# Fitting a helical minibinder to an MD-2-related protein

This site posed a mixed chemical problem. Aliphatic side chains, prolines and aromatic rings lay beside charged residues and exposed loop backbone, so a binder had to cover nonpolar surface while giving the neighbouring polar groups suitable partners. The target was an MD-2-related lipid-recognition domain-containing protein from Entelegynae, and the binder was a 66-residue miniprotein that met it with two helices. All structures were generated by a model, and all outcomes were predicted by scoring them rather than measured.

Target sequence: MFSAVILSTILMSQAWALKYTDCGSKTGKILNVQVTGCEETDVCEFKRGEKYNYDVSFESLKDTETLKTVIHGIIGGVALPFPVQNPNACEHSAIECPLQSGQTYNYGYEIEVRRAYPALQANVKWELKDDNNEDVVCVLIPVKVV

Starting binder: DEEEERKRKMLEDAQYMKNIQESIERLKKEAKKSKDAKEIKKKIRLLESTLKIMAKNFYEEYIASQ

The two are predicted to dock like this:
């Protein structure tokens, strides 16, 4: 009984080993980042035609009335804006705005990998921007589209 | 409703290809002003190849939806 419980706990802890880079979180502090199927890899594999969930937990370090989602695909060092359906993070997530300094929030976004996308390696940059267009969070995730 | 969703997704794909084209145009202007444009030209070639592949895949999906 103890061995099974211990193994389960260890496996769940290992499932949080996503490799990401904090690319300039200024008015927030990243606590946890998860992407479906990327728990054990240095590079997230995104299969064309599939959907993946991105989740970030963070502490806000400043009050802000609004929160905006901005996503870029970085190919060969060139940042390319992705269209975001409803960039208002307050409307289609579990986040209740305004954000208060010192509070913890979870933001989730569903990524659809379009069949039109080419098979290549890129970085995905996920930003949540405050009232002053400063990054509450900035997360950079290496991705391989297959 | 499913047809509307499909059209919306295809418009998003087209917008993304437009974003790539605009980035190519910006890099071409930057390369003309740069004394060392080799790295900029490599980025341009990568994005042009990417755009060609995406345009082909997009066209094939469009034809299949007719």
């Amino acid at each position: 009984m103890f061995s099974a419980v211990i193994l389960s706990t260890i496996l769940m802890s290992q499932a949080w080993a996503l490799k990401y880079t904090d690319c300039g979180s200024k008015t927030g502090k990243i606590l946890n980042v998860q992407v479906t199927g990327c728990e054990e890899t240095d590079v997230c594999e995104f299969k064309r035609g599939e959907k993946y969930n991105y989740d970030v937990s963070f502490e806000s370090l400043k009050d802000t009335e609004t929160l905006k989602t901005v996503i870029h695909g970085i190919i060969g060092g060139v940042a390319l804006p992705f269209p975001v359906q409803n960039p208002n993070a307050c409307e289609h997530s579990a986040i209740e705005c305004p954000l208060q300094s010192g509070q913890t929030y979870n933001y989730g976004y569903e990524i659809e990998v379009r069949r039109a996308y080419p098979a290549l390696q890129a970085n995905v940059k996920w930003e949540l921007k405050d009232d002053n267009n400063e990054d509450v969070v900035c997360v950079l995730i290496p991705v391989k589209v297959v | 409703d499913e047809e509307e969703e499909r059209k919306r997704k295809m418009l998003e794909d087209a917008q993304y290809m437009k974003n790539i084209q605009e980035s190519i145009e910006r890099l071409k202007k930057e390369a003309k002003k740069s004394k060392d444009a080799k790295e900029i030209k490599k980025k341009i070639r990568l994005l042009e190849s990417t755009l060609k592949i995406m345009a082909k895949n997009f066209y094939e999906e469009y034809i299949a939806s007719q």

Each trial made one or two replacements in the parent sequence, meaning the best design up to that point, and was compared with it.

## The target loop from R114 to P118

In trial 1, D13E+N57Q gave a poorer predicted binder. On the binder's first helix, E13 kept the salt bridge to target R114 and also reached A116. On the second, Q57 still lay against target A116 but lacked asparagine's hydrogen bond to its backbone. Binder N19 also lost its packing against target P81. The longer amide may have been badly placed, although neither replacement was tested alone.

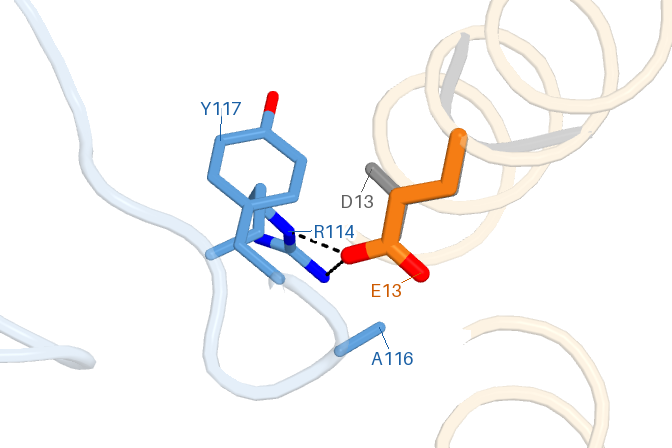
D13E is shown with the old side chain in gray, the new in orange, and target R114, A116 and Y117 in blue. Here and below, any dashes link polar atoms that lie close in one sampled model; some don't hold up in repeat predictions, and the text doesn't count them.

Trial 2, D13E+L27F, underperformed in silico. In the parent sequence, D13 paired with target R114, while L27 only grazed target V78. The variant could not be placed reliably, which left the cause open.

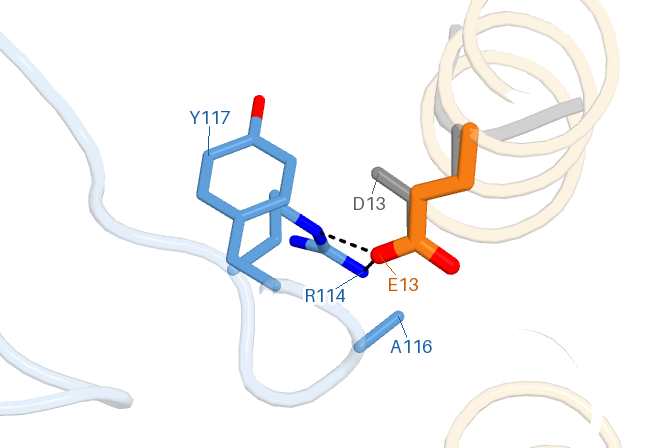
D13E is shown near target R114, A116 and Y117.

M54K, in trial 3, was predicted to be deleterious. The methionine, on the second helix, had rested against target Y117 and P118. No dependable complex emerged for lysine, but burying a charge against those rings would plausibly be costly.

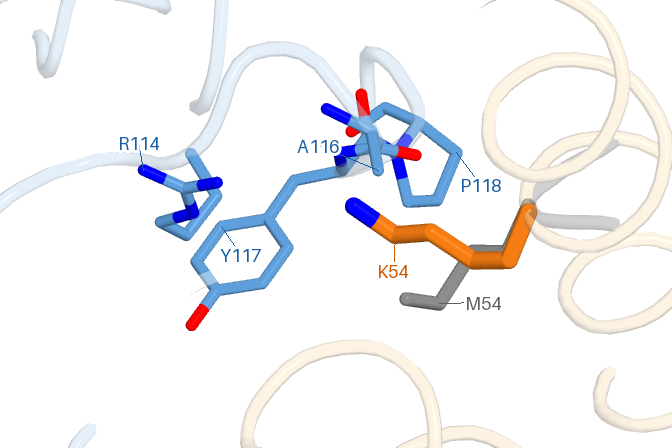
M54K is overlaid on the parent sequence's pose, beside target R114, A116, Y117 and P118.

Trial 4 combined N57M+E61I and was inferior by the score. Binder I61 packed against target R115 and A116, which glutamate had scarcely reached. Binder M57 stayed against A116 without the backbone hydrogen bond, a loss that may have outweighed any added packing.

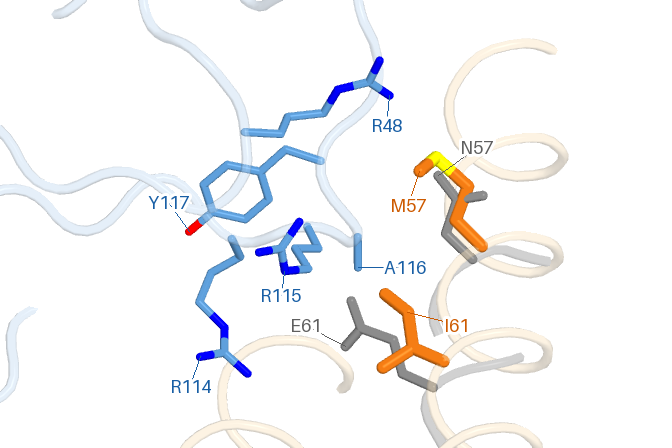
N57M+E61I is shown with target R48 and R114 through Y117.

M10Q was predicted to be neutral in trial 5. Both side chains only brushed target R114, consistent with a peripheral position, although binder E61 gained contact with target R115. The starting design remained the parent sequence.

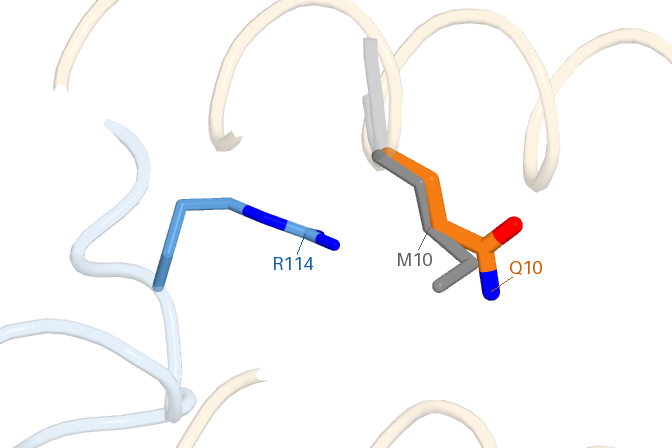
M10Q is shown beside target R114.

In trial 6, M54F+E61Y outperformed the parent sequence in silico by a wide margin. Binder F54 retained methionine's contacts with target Y117 and P118 and added A116, while Y61 settled against target R115. On the first helix, K9 gained a backbone hydrogen bond to target R114 and E12 a salt bridge to it, though R8 now brought a like charge nearby. Aromatic rings offer broad faces to proline and arginine, which may explain the gain, but the two contributions were not separated. Both replacements were carried forward.

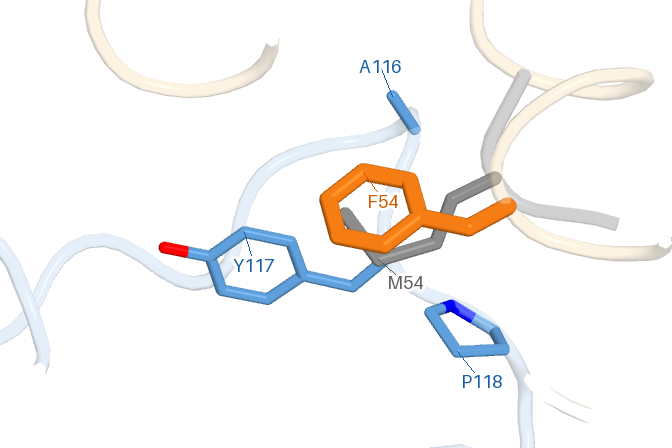
M54F is shown against target A116, Y117 and P118.

## The nonpolar patch at L80 and F82, and the adjoining loop

Y16W+I53W, in trial 7, was about level with the new parent sequence by the score. Binder W16 kept tyrosine's contacts with target F82 and Y117 and added P83, whereas W53 largely gave up isoleucine's contact with target P118. A gain and a loss may have cancelled, or both may have mattered little.

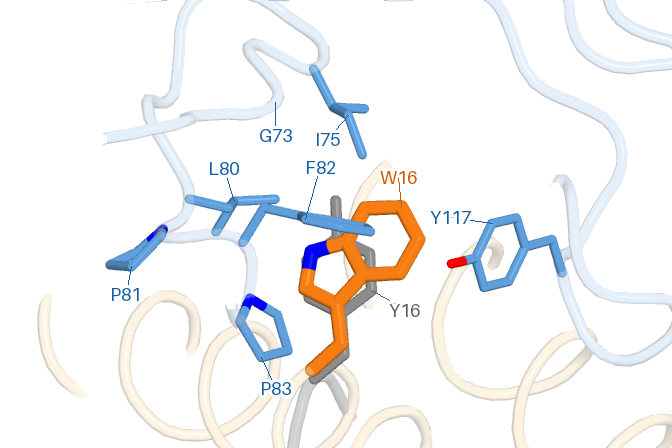
Y16W is shown among target residues including F82, P83 and Y117.

Trial 8, I20L+N57T, produced a far poorer predicted binder. Leucine covered target L80 as isoleucine had. Binder T57 kept a hydrogen bond to the backbone of target A116, but lost both the packing there and the bond to the Y117 backbone. Binder Y61 and Y62 gained contact with A116. A weaker hold on the loop was a plausible cause, though the altered branching at position 20 could also have contributed.

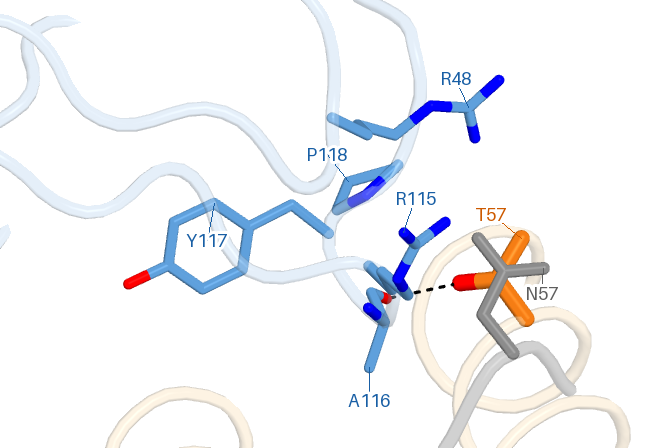
N57T is shown with target R48 and R115 through P118.

The single replacement D13N was predicted to be strongly deleterious in trial 9. Asparagine still touched target R114 and hydrogen bonded to it, but the salt bridge was gone, and binder N57 lost its bond to the target Y117 backbone. Because aspartate and asparagine are nearly the same size, the result pointed to the importance of the charge.

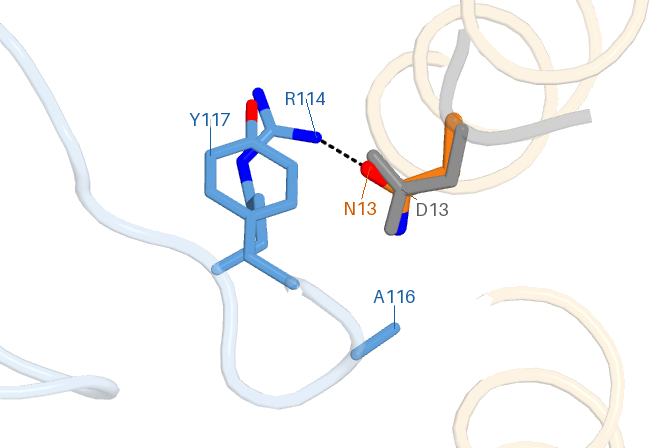
D13N is shown beside target R114, A116 and Y117.

In trial 10, N57Y underperformed in silico. The ring contacted target R48, A116 and P118, but asparagine's hydrogen bonds to the A116 and Y117 backbone disappeared. Wider contact apparently could not replace a short, well-placed amide, an inference consistent with the earlier glutamine, methionine and threonine variants.

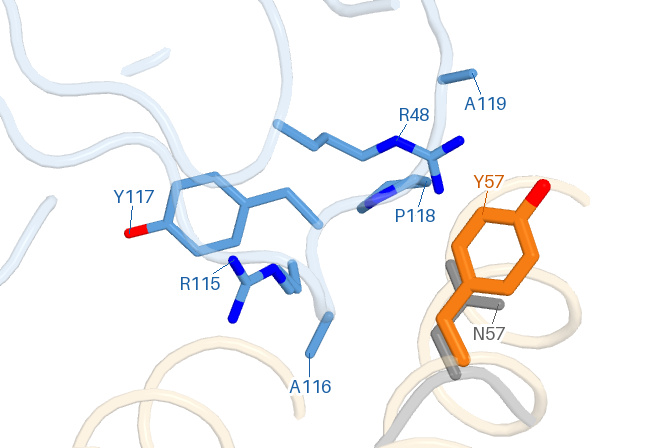
N57Y is shown among target residues including R48, A116, Y117 and P118.

## The flanks of the site near E112 and I75

R8I+K9E was inferior by the score in trial 11. Binder I8 removed a positive charge from near target R114 but found no lasting partner. Binder E9 kept the packing and backbone hydrogen bond with R114, yet faced target E112 with a like charge where lysine had formed a salt bridge. That reversal was a plausible cost, though it was not isolated.

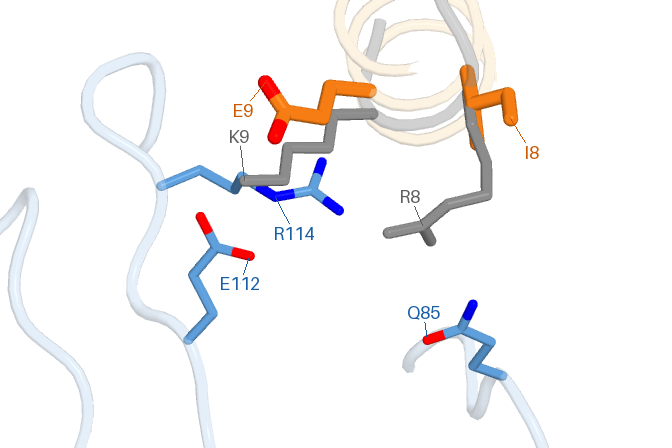
R8I+K9E is shown with target Q85, E112 and R114.

Trial 12, R8K+T50V, was predicted to be neutral. Binder K8 hydrogen bonded to target Q85, where arginine had sat close to R114. On the second helix, V50 exchanged threonine's contact with target P118 for I75 and L120. These were chemically reasonable partners, but neither replacement was retained.

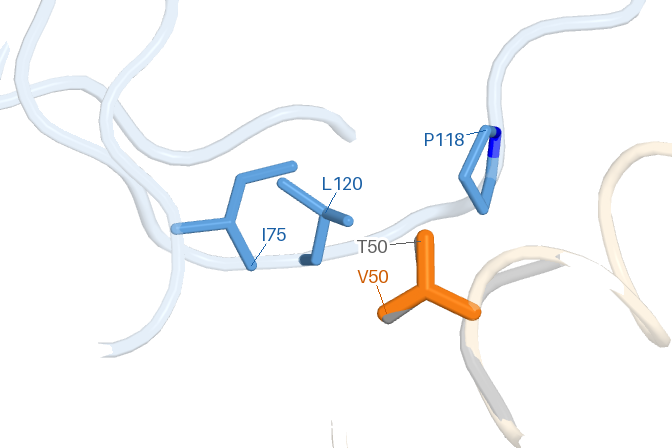
T50V is shown with target I75, P118 and L120.

## The surface around F82, P83 and Y117

With E12W, trial 13 yielded a poorer predicted binder. Tryptophan spread over target F82, P83 and R114 and hydrogen bonded to the P83 backbone, at the expense of glutamate's salt bridge to R114. Binder Y62 gained a hydrogen bond to R114, but K9 lost its backbone bond to that arginine and lay near its charge. Binder N57 also lost its bond to target Y117. The acid probably helped organize a polar network worth more than the added packing.

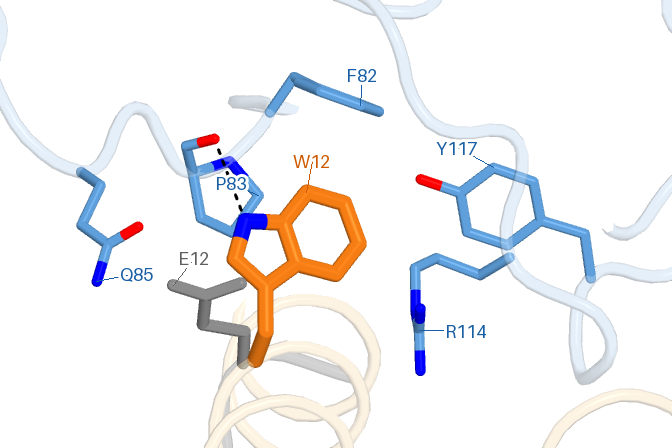
E12W is shown with target F82, P83, Q85, R114 and Y117.

Y16L was predicted to be beneficial in trial 14 and entered the parent sequence. Leucine touched target F82 and Y117, just as tyrosine had, so the contacts alone did not explain the gain. A compact nonpolar side chain may simply have fitted those rings more comfortably.

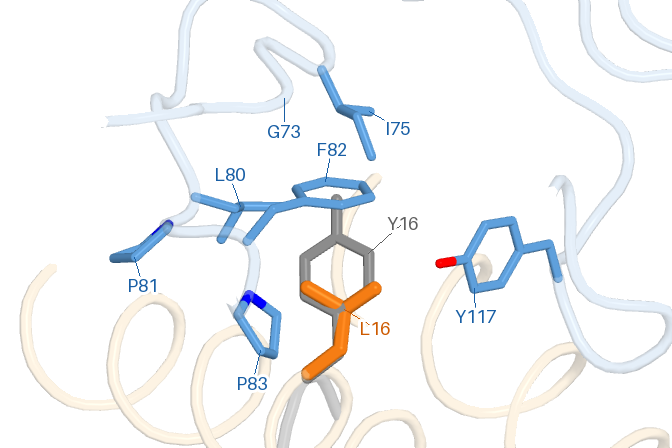
Y16L is shown among target residues including L80, F82 and Y117.

## The edges at R115 and Q85

In trial 15, I53T+Y61E performed about as well in silico as the parent sequence, which stayed unchanged. Binder T53 preserved the contact with target P118, and E61 kept target R115 while losing A116. Tyrosine at position 61 therefore seemed dispensable in this setting.

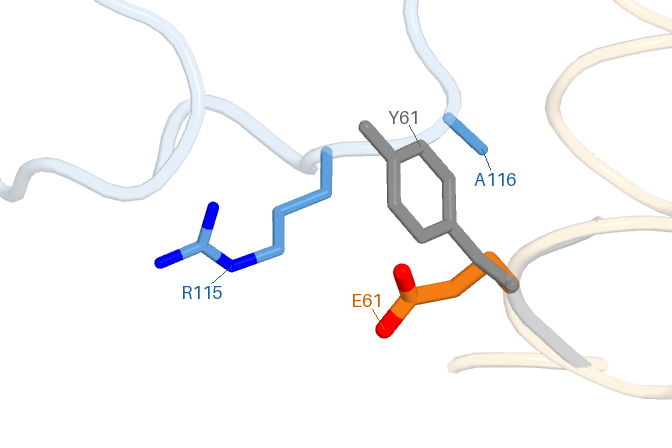
Y61E is shown beside target R115 and A116.

R8S+Y61H gave a comparable predicted binder in trial 16 and was not kept. Binder R8 had packed against and hydrogen bonded to target Q85 while lying near the positive R114. Serine hardly reached Q85, perhaps shedding an attraction and a repulsion together. Binder H61 held target R115 but no longer A116.

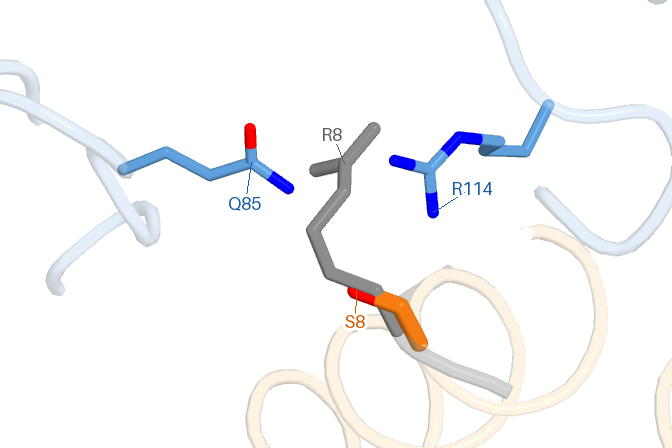
R8S is shown with target Q85 and R114.

## The whole interface

The best design carried Y16L+M54F+E61Y and was a far better predicted binder than the start, with a confidently modelled interface.

Final binder: DEEEERKRKMLEDAQLMKNIQESIERLKKEAKKSKDAKEIKKKIRLLESTLKIFAKNFYEYYIASQ

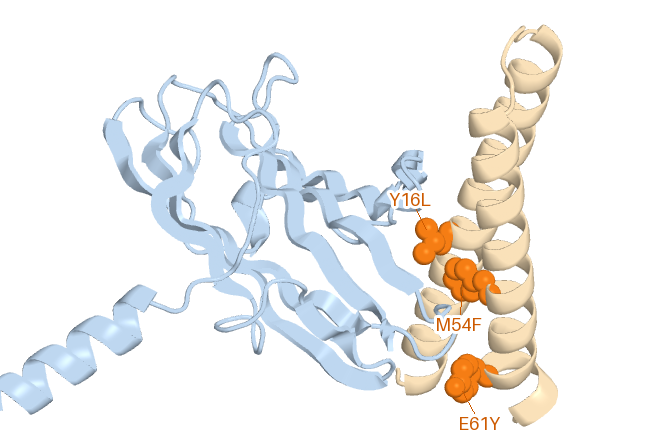
The final complex is shown with the target in pale blue, the binder in pale orange, and Y16L, M54F and E61Y as orange spheres.

The predictions favored a binder that met target R114 with acids, D13 above all and E12 beside it, set K9 against target E112, and offered the short amide of N57 to the backbone of target A116 and Y117. Around that network, they favored leucine at binder position 16 and phenylalanine at 54, the latter introduced together with Y61. Binder I20, L46 and L47 covered the target's nonpolar strand residues, although their individual importance was untested. Positions 8, 10, 50, 53 and 61 appeared more tolerant. The predictions disfavored lysine at 54, removal of either acid, and designs that reversed the charge at 9 or replaced N57, even where the new side chain touched more of the target.